Interviewer: The target is endoribonuclease YbeY from Syntrophomonas wolfei subsp. wolfei: METMIINQQNKINYTKEMQQVILNVANAVAKMVKLSPNTELSVMIVDNSYIKELNLIYRGENNPTDVLSFAMNELSEEEMDLDLPGEVNVLGDIVVSLEKAVSQSEEYGHSAERELGYLIAHGMLHLLGYDHENEEERNLMRNLEERIMHKVKLER

The starting nanobody, numbered sequentially, is: QLQLVESGGGLVQAGGSMRLSCAASGTSDLNYMGWHRQAPGKQRELVAKIVNGKTYYDDSVKGRFTISRDNTKNTVYLQMNSLKVEDTAVYYCAALVGPLNLKIYWGQGTQVTVSS

This is the structural model for those sequences.
């Protein structure tokens, strides 16, 4: 799996440790669900102002959020056929506010790296079609997220 | 660089109809296009969007407004029927260009005024 990380903010120092957490979590999710090695992911690191604007455009909500996920089939009219030989699988985009990740980590009493890793795992599960609209789905997602965080050694 | 240009706004009587157009100039594949509006003293709000042929409408406009897209011209339309005074706003076209490094684009806005 290839993960492209684009830092578009300067409010919080984006560290190599944070970058490694994102890569480790993305690889752990990819292994857990057995994604093709040709799978591509984009992760955009943004501030609250940028993600608020995206949240307004995409969800109609004029407030910041911690993470947004944009699957390939939501942003492209081209149909990806994952069975075609040699084709690159674009999973989509994850947009995370580093400001929000840091403030949430302080609120919850754990590291910014742990919070960031959690938001990436959560965003990737959404890209993969997992949901949390009912209790069964919420429990499944939580269990998967906890397994990912355990695998990358970023447990509570 | 992508540019979005709205047209079709103006003055209309309550119960009337109006069609807004948003032309996208540039060489981008547009996966998301939508309409937002901002009434005086209010925050900008989503009215309708179209993503890969799927549409969404705010509850306040369902059944009255229709979003459509002409992919051959990179143009999105908002057909507004049964207009109400509360539909009075500046209407903005928006686009998201992706995947892989999302970019946000807004049009300049077009005024829609619904008189009683």
């Amino acid at each position: 799996m290839e993960t492209m990380i684009i830092n578009q903010q300067n409010k919080i120092n984006y560290t190599k440790e944070m970058q490694q957490v994102i890569l480790n979590v993305a690889n752990a999710v990819a292994k857990m669900v057995k994604l093709s090695p040709n799978t591509e992911l984009s992760v955009m690191i943004v501030d609250n102002s940028y993600i608020k604007e995206l949240n307004l455009i995409y969800r109609g909500e004029n407030n910041p959020t911690d993470v947004l996920s944009f699957a390939m089939n939501e942003l492209s009219e081209e149909e990806m056929d994952l069975d075609l030989p040699g084709e690159v699988n674009v999973l989509g985009d994850i947009v995370v506010s580093l400001e929000k990740a840091v403030s949430q980590s302080e609120e919850y009493g754990h590291s910014a790296e742990r919070e960031l890793g959690y938001l990436i795992a959560h965003g990737m599960l959404h890209l993969l079609g997992y949901d949390h609209e009912n209790e069964e789905e919420r429990n499944l997602m939580r269990n998967l997220e906890e397994r990912i965080m355990h695998k990358v050694k970023l447990e509570r | 660089q992508l540019q979005l240009v709205e047209s079709g706004g103006g003055l209309v009587q309550a119960g009337g109809s109006m069609r807004l157009s948003c032309a996208a100039s540039g060489t981008s594949d547009l996966n998301y296009m939508g309409w937002h509006r901002q009434a005086p003293g209010k925050q900008r709000e989503l009215v309708a969007k179209i993503v890969n042929g799927k549409t969404y409408y705010d509850d306040s406009v369902k059944g009255r407004f229709t979003i459509s897209r002409d992919n051959t011209k990179n143009t999105v339309y908002l057909q507004m029927n049964s207009l109400k005074v509360e539909d009075t706003a500046v209407y903005y076209c928006a686009a998201l260009v992706g995947p892989l490094n999302l970019k946000i684009y807004w049009g300049q806005g077009t005024q829609v005024t619904v008189s009683s």

Designer: Every structure and binding outcome here is computed, and none is measured.

Interviewer: What do the binder edits p.Tyr32Asn, p.Asn52Arg and p.Asn101Val do?

Designer: Predicted binding is essentially unchanged, so the starting design remains the parent. In CDR1, Asn32 loses tyrosine's packing against target Ile57 and Tyr58 and its hydrogen bond to the Ile57 backbone. In CDR2, the longer Arg52 adds packing around target Glu74, perhaps compensating.

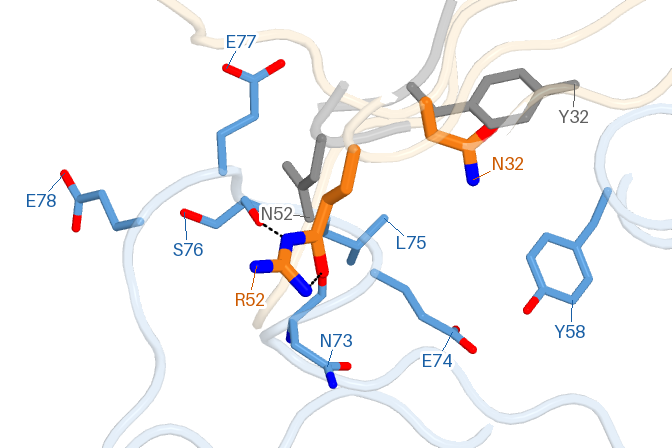
Edits p.Asn52Arg and p.Tyr32Asn, old side chains gray and new orange, with target Tyr58 and Glu74 in blue. Throughout, dashed lines are the polar contacts of just the one model drawn; some don't hold up in repeat predictions, and the text doesn't count them.

Interviewer: And p.Asn31Tyr, p.Lys103Thr and p.Ile104Met?

Designer: Predicted affinity is far lower. In the parent, Asn31 hydrogen-bonds to the backbone of target Leu75, and CDR3's Ile104 lies against the target helix at Tyr50, Glu53, Leu54 and Ile57. This candidate cannot be placed reliably, so its contacts are unknown.

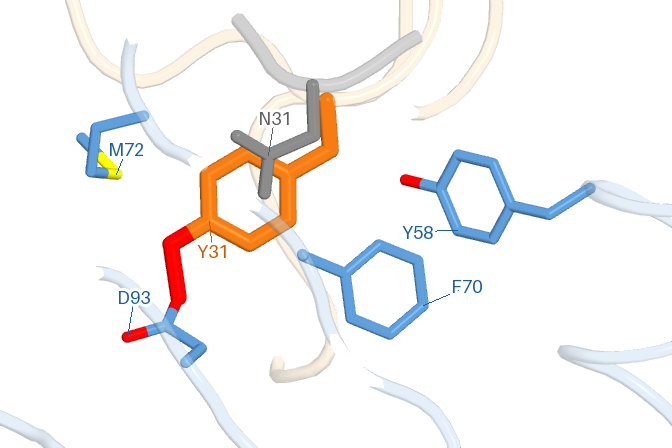
Edit p.Asn31Tyr, with the old binder overlaid on the new pose, and target Tyr58 and Phe70.

Interviewer: What about p.Asn52Arg, p.Pro99Gly and p.Ile104Ala?

Designer: The modelled interaction probably gets weaker. Small Ala104 no longer reaches target Tyr50 or Leu54, and Gly99 trades packing on target Met72 and Val90 for a backbone hydrogen bond to Asp93. Lost hydrophobic contact may outweigh Arg52's added packing.

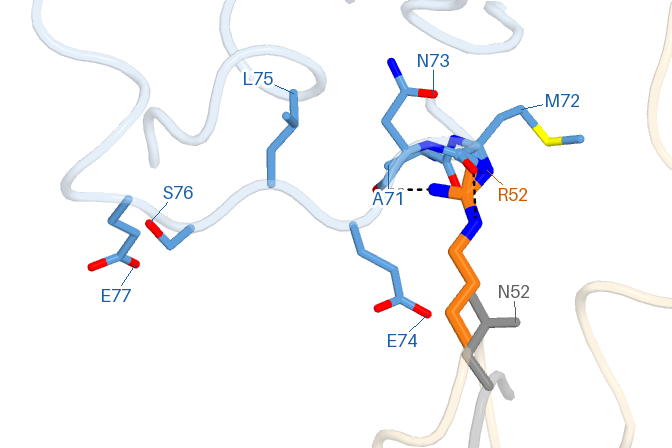
Edit p.Asn52Arg with target Ala71 through Glu77.

Interviewer: How about p.Asn52His, p.Leu102Trp and p.Ile104Lys?

Designer: They are predicted to diminish binding greatly, leaving no trustworthy pose. The parent's Leu102 rests on target Met44 and Phe70. Tryptophan may be too bulky there, and lysine brings charge to a largely hydrophobic helix face.

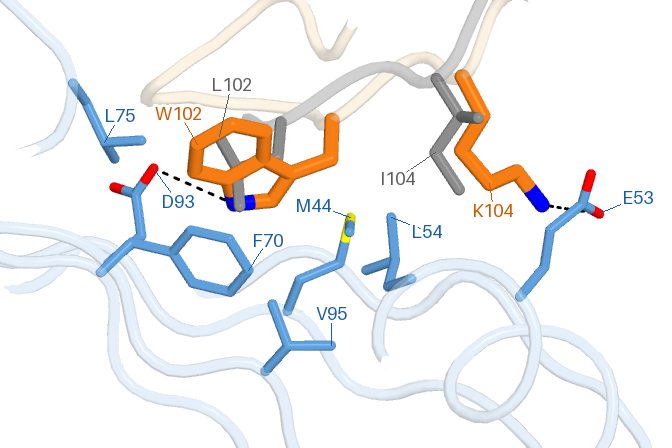
Edits p.Leu102Trp and p.Ile104Lys with target Met44, Leu54 and Phe70.

Interviewer: And p.Tyr32Asp, p.Met33Val and p.Asn52Arg?

Designer: Predicted binding is sharply reduced, and the pose is uncertain. Aspartate may be a poor substitute for a ring against target Ile57 and Tyr58. Binder Met33 has no consistent target contact, so any effect there could be indirect.

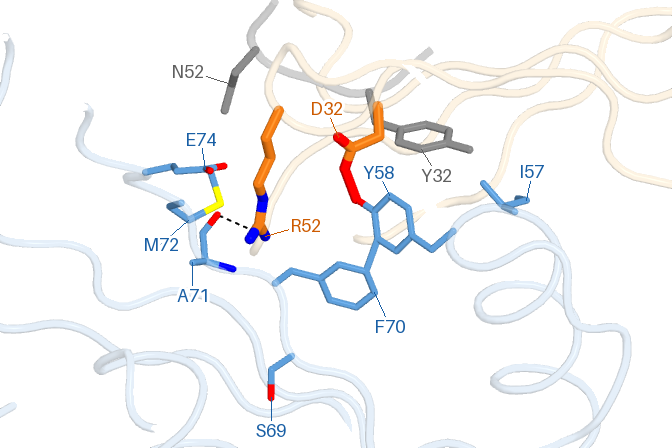
Edits p.Asn52Arg and p.Tyr32Asp with target Ile57, Tyr58 and Met72.

Interviewer: What comes of p.Asn31Val, p.Val51Asn and p.Ile104Lys?

Designer: This candidate is predicted to bind far more weakly. Val31 cannot form asparagine's side-chain hydrogen bonds, and lysine again replaces the helix-facing isoleucine. Without a dependable pose, these are only possible causes.

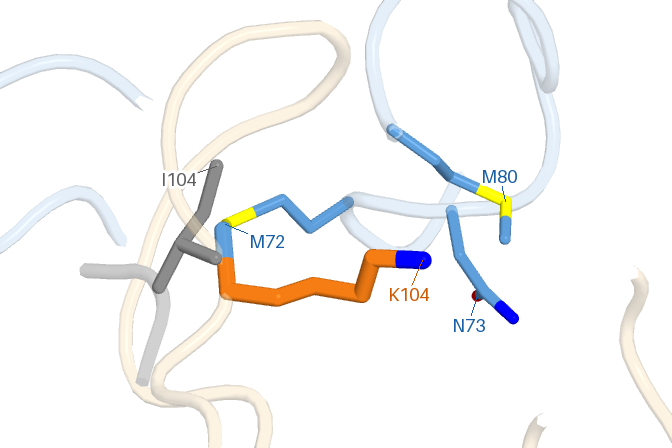
Edit p.Ile104Lys, with the old binder overlaid on the new pose, and target Met72, Asn73 and Met80.

Interviewer: And p.Tyr32Val, p.Asn52Arg and p.Ile104Pro?

Designer: Predicted affinity is lower. Arg52 forms a salt bridge with target Glu74, but Val32 and Pro104 both lose contact with target Ile57, which may cost more.

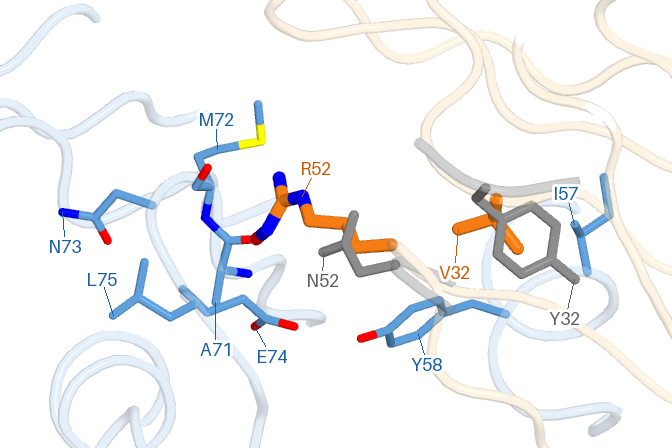
Edits p.Asn52Arg and p.Tyr32Val with target Ile57, Tyr58 and Glu74.

Interviewer: What about p.Asn52Arg, p.Asn101Val and p.Leu102Ile?

Designer: These are predicted to boost binding, and this candidate replaces the starting design as parent. In CDR3, Ile102 keeps leucine's contacts with target Met44, Phe70 and Tyr50 and adds Leu75. Val101 leaves target Ile6 and Asp93 for Gln8, while Arg52 leans on target Glu74. Isoleucine's branching may suit the hydrophobic patch, though its effect is not isolated.

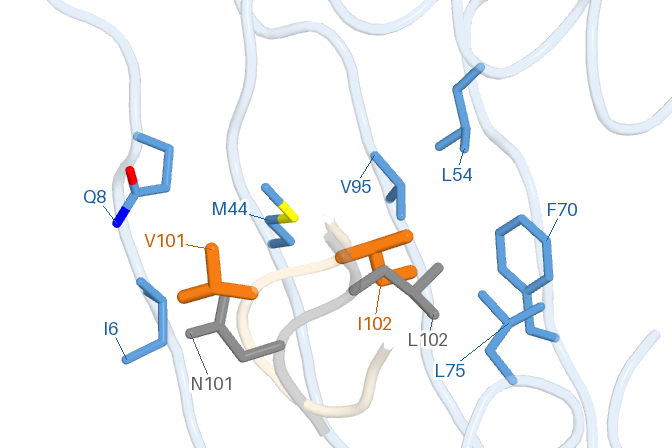
Edits p.Leu102Ile and p.Asn101Val with target Gln8, Met44, Phe70 and Leu75.

Interviewer: And p.Val97Leu, p.Pro99Arg and p.Ile102Tyr?

Designer: The modelled interaction gets much weaker, with no credible placement. The parent's Val97 and Pro99 only graze the target, whereas Ile102 is well packed. Tyrosine, like tryptophan, may crowd that site.

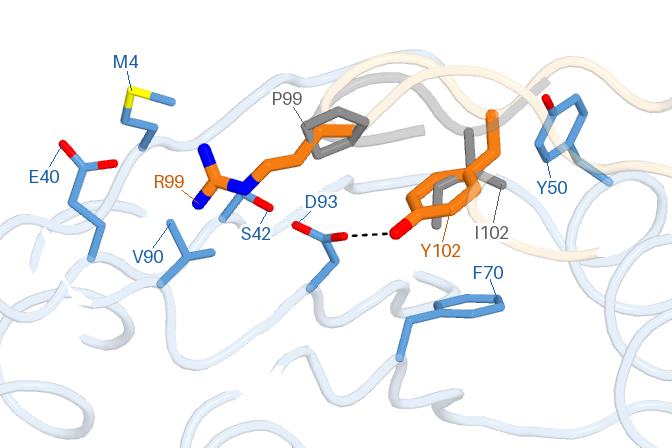
Edits p.Ile102Tyr and p.Pro99Arg with target Tyr50, Phe70 and Asp93.

Interviewer: How do p.Asp29Leu, p.Pro99Gly and p.Ile104Pro fare?

Designer: Predicted binding is improved, and all three carry forward. In CDR1, Leu29 makes a backbone-to-backbone hydrogen bond with target Glu77, where aspartate had packed, so removing the charge may relieve repulsion. Gly99 makes no lasting contact, and Pro104 keeps only target Glu53 and Leu54. Both appeared in candidates with lower predicted affinity, so neither clearly helps alone.

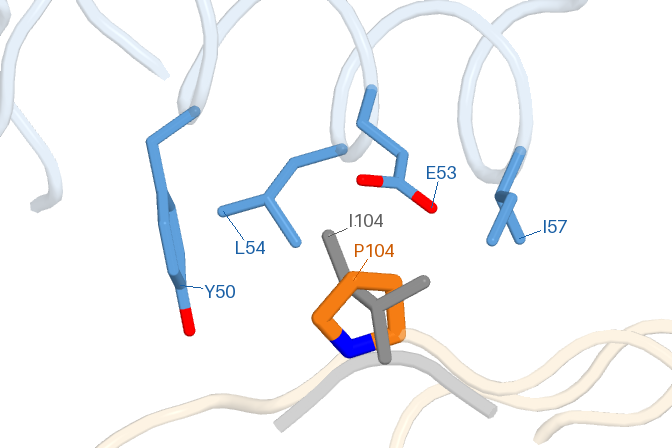
Edit p.Ile104Pro with target Tyr50, Glu53, Leu54 and Ile57.

Interviewer: And p.Ser28Val, p.Tyr32Val and p.Val97Gln?

Designer: Predicted affinity is about the same, so the parent stays. Val28 loses target Glu77, Val32 keeps target Tyr58 but loses Ile57, and Gln97 gives up a glancing contact with target Leu75. New packing of binder Lys49 against target Tyr58 may compensate.

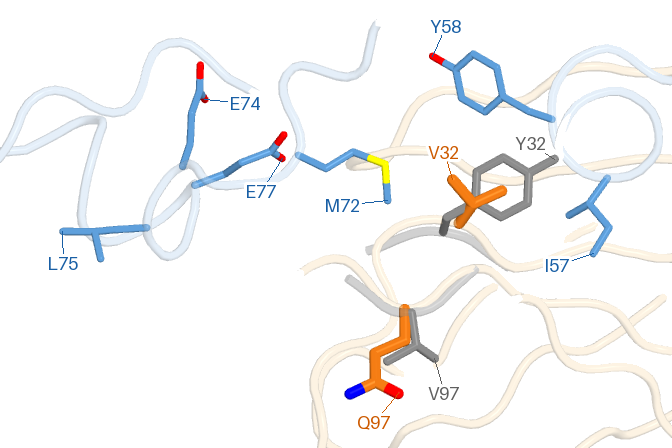
Edits p.Tyr32Val and p.Val97Gln with target Ile57, Tyr58 and Leu75.

Interviewer: What about p.Tyr32Val, p.Val97Gln and p.Leu100Pro?

Designer: This candidate is predicted to bind more tightly and becomes the parent. Leu100 touched target Ile6, while Pro100 covers both Met4 and Ile6 on that strand. The other two edits also featured in the preceding, neutral candidate, which points to proline, although Ser28 differs too. Its rigid ring may steady CDR3.

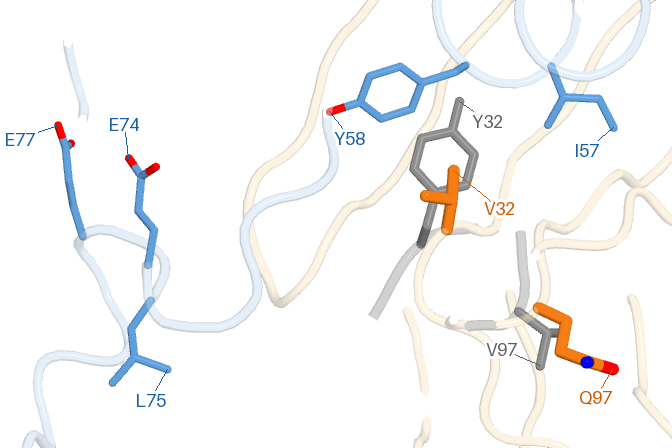
Edits p.Tyr32Val and p.Val97Gln with target Tyr58, Glu74 and Leu75.

Interviewer: And p.Arg52Asn, p.Ala94Leu and p.Val101Met?

Designer: Predicted binding is greatly reduced. Asn52 gains hydrogen bonds to the target backbone, but Met101 exchanges target Ile6 for Gln8 and Tyr50. Leu94 still meets target Ile57, while binder framework residues His36 and Leu46 lose target Ile57 and Gly60, respectively. The larger side chains may disturb the fit.

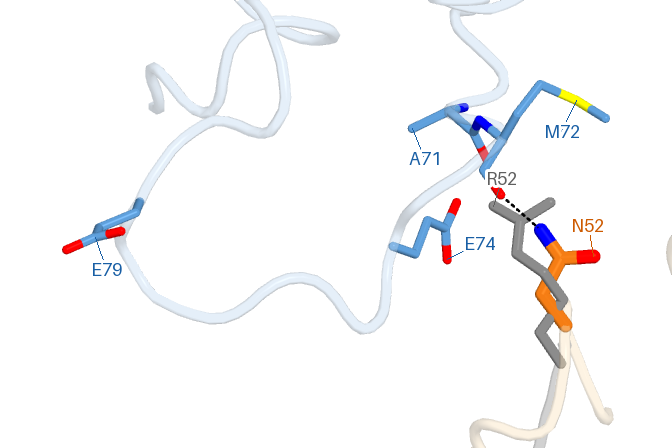
Edit p.Arg52Asn with target Ala71, Met72 and Glu74.

Interviewer: How about p.Arg52Gly, p.Leu96Ile and p.Pro104Ile?

Designer: The modelled interaction gets weaker. Ile96 keeps leucine's partners, Ile104 adds target Ile57, and Gly52 makes a backbone hydrogen bond with target Glu74. The contacts do not explain this result.

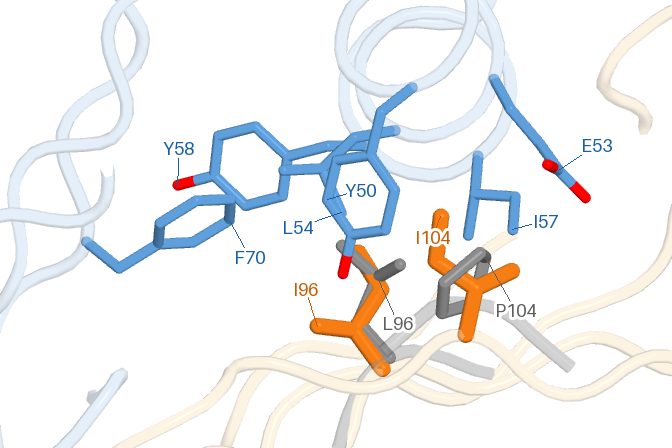
Edits p.Leu96Ile and p.Pro104Ile with target Leu54, Ile57 and Tyr58.

Interviewer: And p.Pro100Leu, p.Ile102Leu and p.Pro104Ile?

Designer: Predicted affinity is much lower. These restored starting residues all still pack against the target, but binder Val32 and Leu96 lose target Tyr58, and Leu96 also loses target Phe70. A change in CDR3 shape may be responsible.

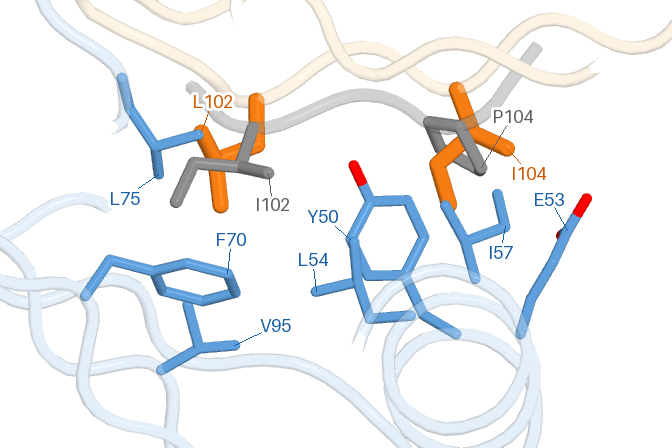
Edits p.Ile102Leu and p.Pro104Ile with target Tyr50, Ile57 and Phe70.

Interviewer: Which design is best overall?

Designer: The current parent, predicted to bind far more tightly than the start. It carries p.Asp29Leu, p.Tyr32Val, p.Asn52Arg, p.Val97Gln, p.Pro99Gly, p.Leu100Pro, p.Asn101Val, p.Leu102Ile and p.Ile104Pro.

Its sequence is: QLQLVESGGGLVQAGGSMRLSCAASGTSLLNVMGWHRQAPGKQRELVAKIVRGKTYYDDSVKGRFTISRDNTKNTVYLQMNSLKVEDTAVYYCAALQGGPVIKPYWGQGTQVTVSS

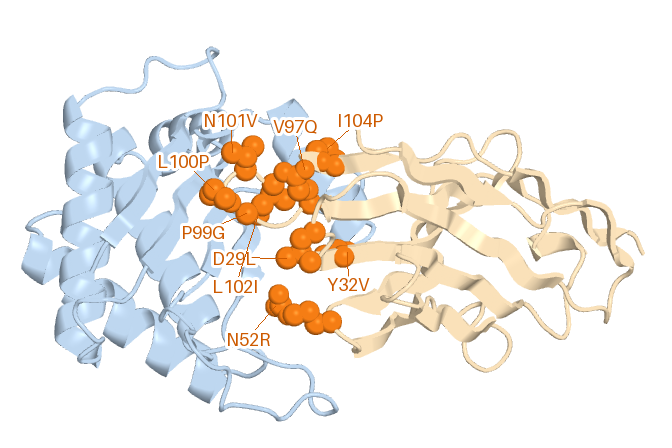
The final complex, target pale blue and binder pale orange, with side chains that differ from the start as orange spheres.

Interviewer: What does this target want from a binder?

Designer: The predictions favor compact hydrophobic side chains in CDR3. Binder Pro100, Val101 and Ile102 cover the target strands at Met4, Ile6, Met44 and Phe70. Binder Ala94, Leu96 and Pro104, with CDR1's Val32, cover the target helix from Tyr50 to Tyr58. Around them, binder His36 and Leu46 add packing, while Lys49 and Trp106 hydrogen-bond to the target's Tyr58 backbone and Glu53, respectively.

They disfavor candidates with aromatics at binder position 102, lysine or methionine at 104, aspartate at 32, or larger residues at 94 and 101. Since the edits come in groups, these preferences apply more firmly to combinations than to single residues.